The binder covers a patch of an SH3 domain-containing protein from Flavonifractor, where strands and loops present valines and leucines alongside polar and charged side chains. The binder is a nanobody (VHH) of 113 residues, and both chains are numbered sequentially. All structures and binding effects here are computed, not measured at the bench.

Target sequence: MEGNPGRAPRLVGVVVNCLDLTIRKSPGNEAEVTGHLSVLTEVLVDMDKSTEDFYRVLARNGIAGFCPKKYVAIRR

Starting binder: DVQLVESGGGLVQPGGSLRLSCAASESFFSSYHMAWYRQGPGEQRELVAVIFNNGNTHYADSVKGRFTISRDNAKNMVYLLMSNLRPEDTAVYYCNRSSSAPWGQGTQVTVSS

Predicted starting complex, target first:
Amino acid sequence: MEGNPGRAPRLVGVVVNCLDLTIRKSPGNEAEVTGHLSVLTEVLVDMDKSTEDFYRVLARNGIAGFCPKKYVAIRR
Amino acid sequence: DVQLVESGGGLVQPGGSLRLSCAASESFFSSYHMAWYRQGPGEQRELVAVIFNNGNTHYADSVKGRFTISRDNAKNMVYLLMSNLRPEDTAVYYCNRSSSAPWGQGTQVTVSS
């Protein structure tokens, strides 16, 4: 086995490229909606639970779930 | 009350440049992410560029490489330097810390040959 699995802390992301972002229970554009976040909302991004095309995110208001990566910019 | 005043728009030829300014009457301005939006005739408002509270940036694909967002936290100002302008950049440009009211009056950018 090469390399270590990521143990990076959760990253901060910001909602971009849309005015309103739909958050879903599982990865996929047809999964059950868990909530909505407006553009420029900060989220925590859990890279270990994210998929190739979807970030797993958690907002301060408790909304959690998945959204396409293109709608979240990682703030470094 | 937050007040947002956009300026610096105008009529330019394709390939030209403009620098937009945004004055924000915002307490704790340096703590907010700020963004430029634009709205073309008959279109919905769209995000153009974001400058995060730490100074990092994000751009819409349509403007990446041509536009540069910046901020001056001491003056509560956000700027958008637009280079290599194209007719499709024609729009009213707005700045905001959110996607909702209040909005400023915006500043018109018209790119026409």

## Candidate 1: S99I

The binder's S99 lies in CDR3, and its contacts are unknown because the starting design has no reliable placement on the target. Should S99I be considered a predicted gain-of-binding variant?

Prediction: No, it loses binding. The placement stays uncertain, so no contact explains the loss.

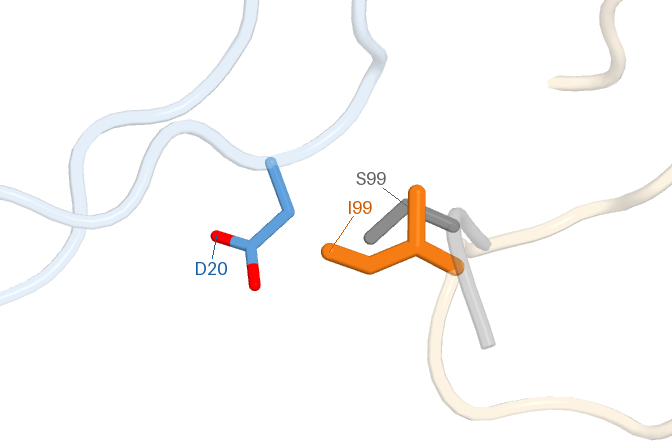
S99I near target D20, with the old binder laid onto the new pose (old side chain gray, new one orange, target residues blue). Here and below, any dashes link polar atoms that lie close in one sampled model; the text follows the consensus of the predictions, so the two can differ.

## Candidate 2: N54L

The binder's N54, in CDR2, likewise has no known partners. Might N54L make this a weaker binder in the model?

Prediction: Yes, a weaker binder. Without a trustworthy pose, the cause is unclear.

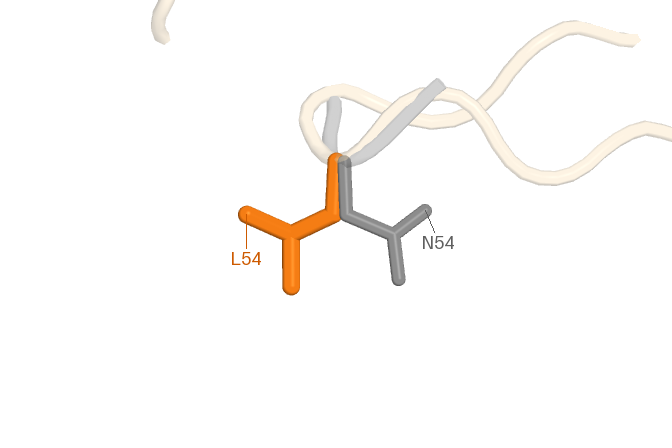
N54L, with the old binder laid onto the new pose and no target residue close enough to draw.

## Candidate 3: F52I and S99A

Neither F52 in the binder's CDR2 nor S99 has assignable contacts. Do F52I and S99A do anything to computed binding?

Prediction: Yes, they strengthen it, and this becomes the running best. A definite pose emerges, with I52 against target V14 and R75, and A99 grazing target S38. Isoleucine plausibly suits the nonpolar valine, but neither replacement can be credited alone.

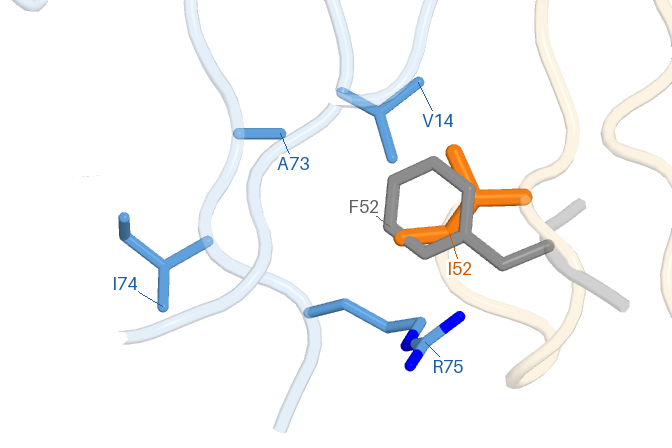
F52I with target V14, A73, I74 and R75.

## Candidate 4: F28G

The binder's F28, in CDR1, makes no consistent contact with the target. Does F28G reduce predicted affinity?

Prediction: Yes, sharply, and the pose becomes uncertain. Contacts do not explain this, though glycine may loosen the loop in this particular design.

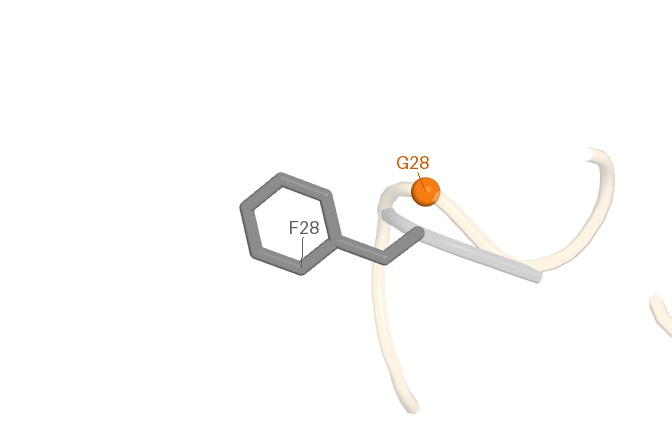
F28G laid onto the earlier pose, with no target residue close enough to draw.

## Candidate 5: N54Q

The binder's N54 now rests against target R75. Would N54Q be expected to outcompete the running best?

Prediction: No, plausibly it would lose by a wide margin. No dependable pose remains. Glutamine keeps the amide but adds a carbon, suggesting that length or backbone preference matters here.

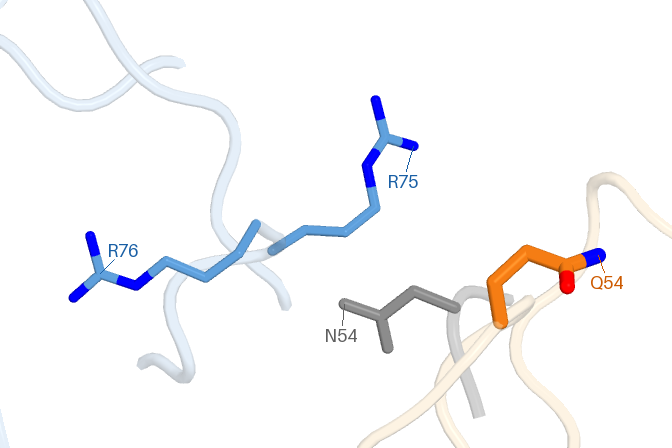
N54Q laid onto the earlier pose, beside target R75 and R76.

## Candidate 6: S31R and A35P

In the binder's CDR1, S31 has no lasting target contact, while A35 sits against target L40. Should I prioritize S31R with A35P on the modelled evidence?

Prediction: No, binding falls steeply, and the binder cannot be placed reliably. Proline may distort the backbone facing L40, although the arginine could also contribute.

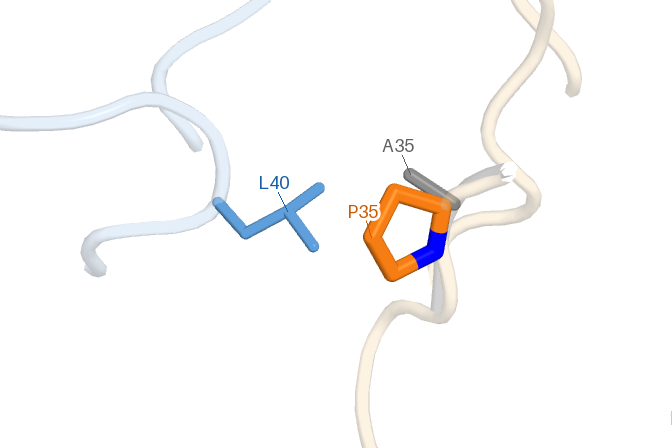
A35P laid onto the earlier pose, beside target L40.

## Candidate 7: H33D

The binder's H33, in CDR1, lies against target V14, L40 and E42 and hydrogen-bonds to E42. Does H33D count as a gain-of-binding variant in the model?

Prediction: Yes, it gains binding and is carried forward. D33 forms a salt bridge with target R75. That attraction seems to outweigh both the nearby like charge of E42 and the lost contact between binder I52 and R75.

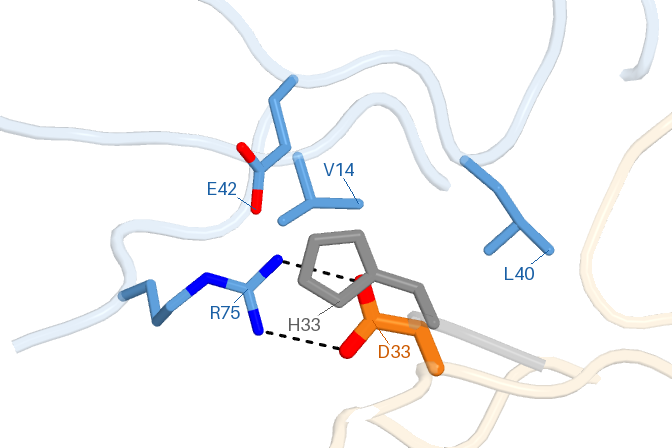
H33D with target V14, L40, E42 and R75.

## Candidate 8: D33Y

The binder's D33 pairs with target R75 while sitting near E42. Could you tell me whether D33Y is expected to make a weaker binder?

Prediction: Yes, far weaker, with no credible pose. Tyrosine gives up the salt bridge, and its ring may be too bulky here.

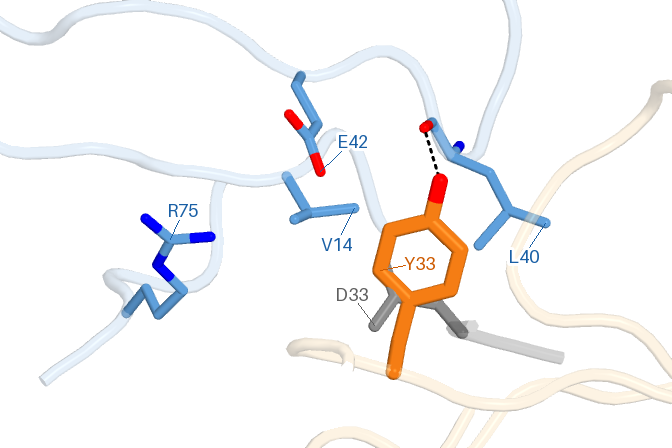
D33Y with target V14, L40, E42 and R75.

## Candidate 9: N53H and H58L

In the binder's CDR2, N53 hydrogen-bonds to target R75, and H58 covers target V16 and A73. Do N53H and H58L affect modelled binding at all?

Prediction: Yes, they weaken it greatly and leave the pose unresolved. Disturbing either the hydrogen bond or the ring's fit could be responsible.

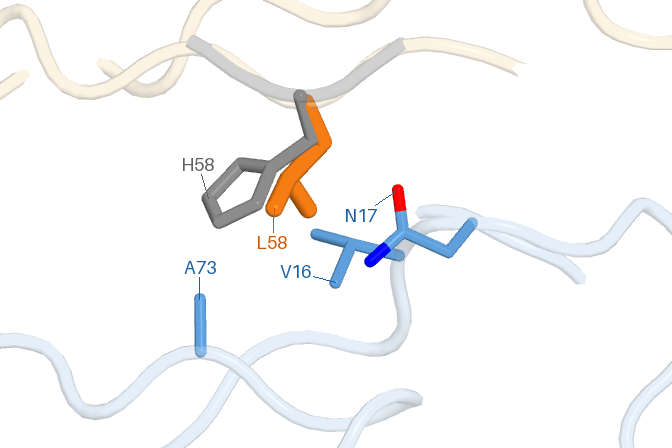
H58L laid onto the earlier pose, with target V16, N17 and A73.

## Candidate 10: V50A and H58M

The binder's V50, also in CDR2, meets target L40, while H58 meets V16 and A73. Do V50A and H58M reduce computed affinity?

Prediction: Yes, severely, and the binder has no settled position. Alanine may leave a gap beside L40, and flexible methionine may substitute poorly for a flat ring. The two effects cannot be separated.

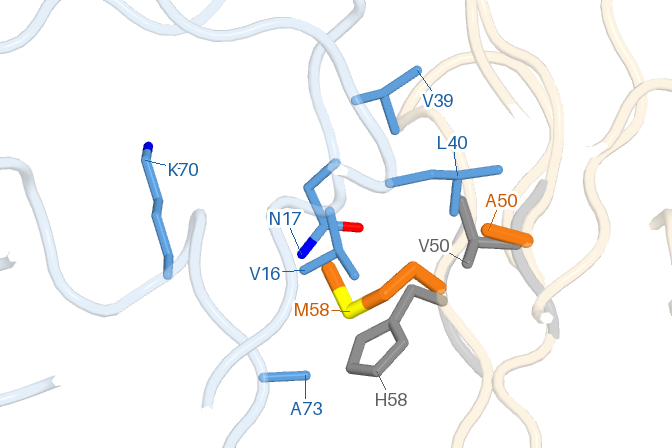
H58M and V50A laid onto the earlier pose, with target V16, N17, V39, L40, K70 and A73.

## Candidate 11: Y59P

The binder's Y59, in CDR2, only brushes target N17. Would Y59P outcompete the running best in the model?

Prediction: Yes, plausibly it would, and it is kept. P59 still only brushes N17, but binder V50 gains contact with target V16. Proline restricts the backbone, so it may help by seating neighbouring residues.

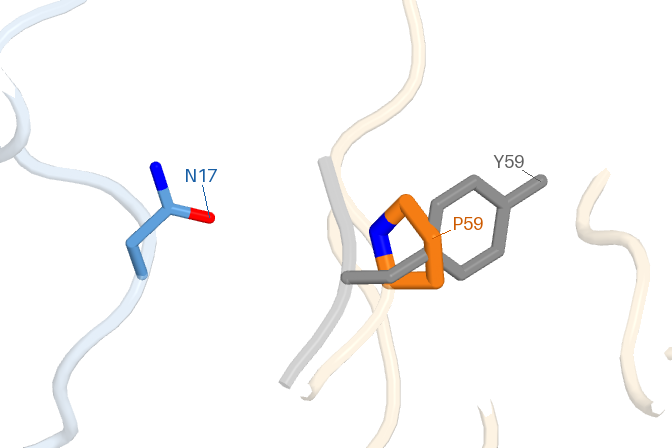
Y59P beside target N17.

## Candidate 12: F28G and D33H

The binder's F28 still lacks a regular partner, while D33 touches target V14, lies near E42 and bridges to R75. Do the computed results favor making F28G with D33H?

Prediction: Yes, prioritize it, as binding rises. Both replacements enter the running best. H33 lies against V14, L40 and E42 again and restores the E42 hydrogen bond, while binder N53 loses its bond to R75. G28 gains no stable contact.

Relieving the repulsion with E42 may help, but context seems important, since this design differs from candidate 4 only by Y59P.

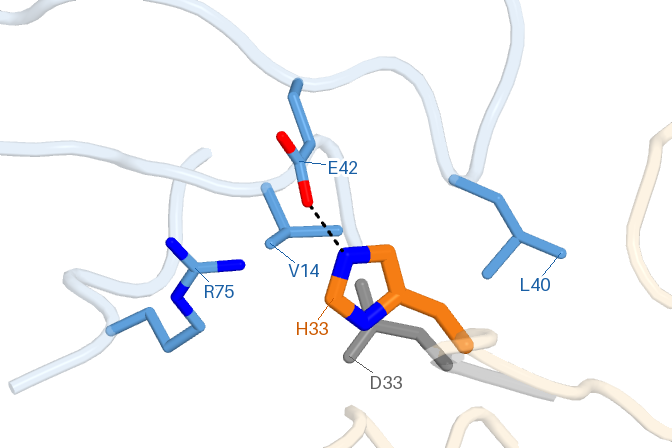
D33H with target V14, L40, E42 and R75.

## Candidate 13: V50L and N53E

The binder's V50 nestles against target V16 and L40, and N53 now just skims target R75. Should V50L with N53E be considered a predicted gain in binding?

Prediction: No, it loses a great deal. L50 keeps the same partners and E53 leans on R75 with a salt bridge, but binder A35 loses contact with L40. The larger leucine may push the surfaces apart, though it is not tested alone.

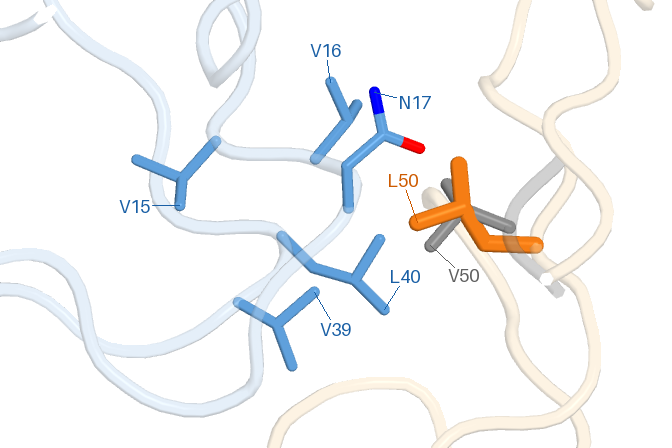
V50L with target V15, V16, N17, V39 and L40.

## Candidate 14: R97F and S98D

The binder's R97 and S98, in CDR3, make only glancing contact with target L40. Might R97F with S98D give a weaker binder in the model?

Prediction: Yes, a weaker one. Both new residues remain at the fringe of L40, so the contacts offer no explanation.

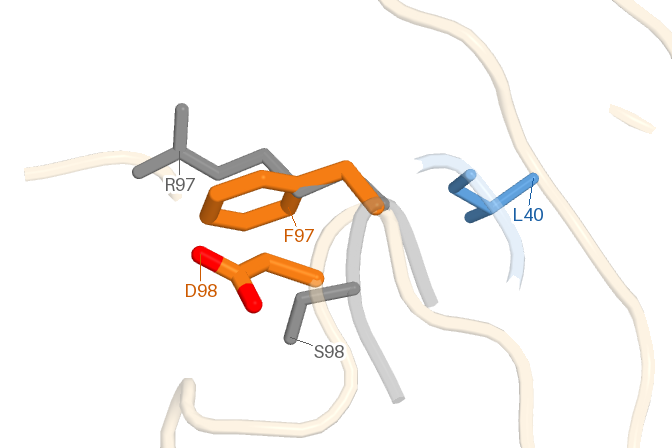
R97F and S98D beside target L40.

## Candidate 15: S98D

Here the binder keeps R97, and only S98, at the edge of target L40, changes. Does S98D alone do anything to predicted binding?

Prediction: Yes, it weakens it greatly. D98 still scarcely reaches L40, and a charge near that nonpolar residue may be costly. The milder loss in candidate 14 suggests that R97F partly offsets it.

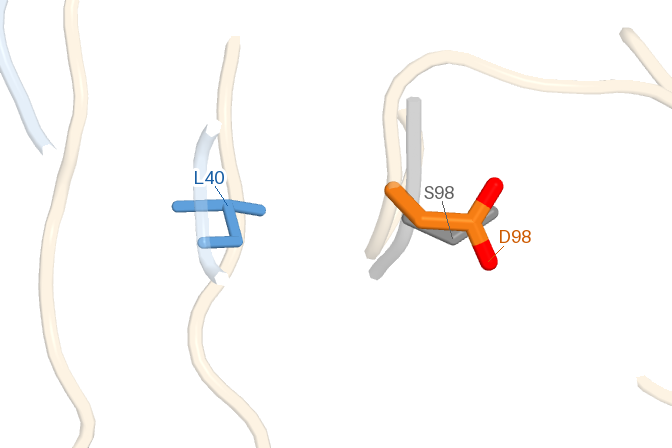
S98D beside target L40.

## Candidate 16: H33E and N54V

The binder's H33 engages target V14, L40 and E42, while N54 rests on R75. Do H33E and N54V reduce expected affinity?

Prediction: Yes, by a large amount. E33 keeps V14 and bridges to R75 but gives up L40 and E42. V54 has no persistent contact, and binder I52 picks up target A73. The lost contacts probably outweigh the gains. Since aspartate at 33 helps in candidate 7, losing N54 may be a substantial part of the cost.

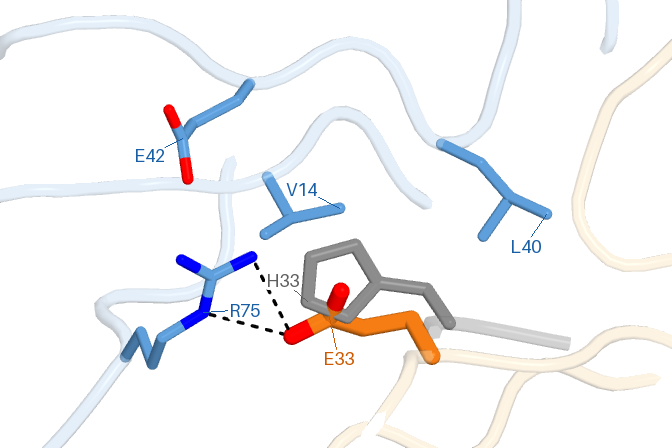
H33E with target V14, L40, E42 and R75.

## Which design comes out on top?

Candidate 12 does, carrying F28G, F52I, Y59P and S99A, with the original histidine back at 33. It is predicted to bind far better than the starting design, through a confidently modelled interface.

Final binder: DVQLVESGGGLVQPGGSLRLSCAASESGFSSYHMAWYRQGPGEQRELVAVIINNGNTHPADSVKGRFTISRDNAKNMVYLLMSNLRPEDTAVYYCNRSASAPWGQGTQVTVSS

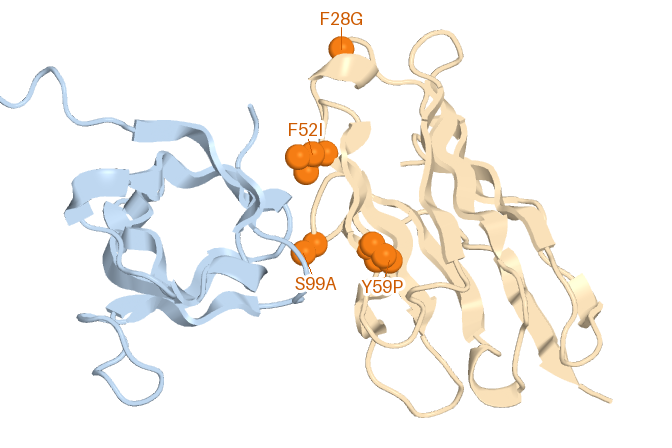
The whole final complex, with the target pale blue, the binder pale orange and side chains that differ from the start as orange spheres.

## What does this target want from a binder?

The predictions favor compact nonpolar side chains over the target's hydrophobic patch: binder A35 on L40, V50 on V16 and L40, and I52 on V14. The binder's framework extends this cover, with Y37 on target L19 and V39, and L47 on N17, C18, L19 and V39, though neither position is varied.

Around these, they favor histidine at binder position 33 to cover target V14 and L40 and hydrogen-bond to E42, with aspartate an alternative in one background. They also favor binder N54 against target R75, binder H58 over target V16 and A73, and proline at 59, which seems to act indirectly.

They disfavor tyrosine at 33, aspartate at 98 and the replacements tried for N54, while glycine at 28 depends on context. On the weaker evidence of paired replacements, they also discourage proline at 35, resizing V50 and replacing H58. A new salt bridge to target R75 does not by itself ensure better predicted binding when nearby packing is lost.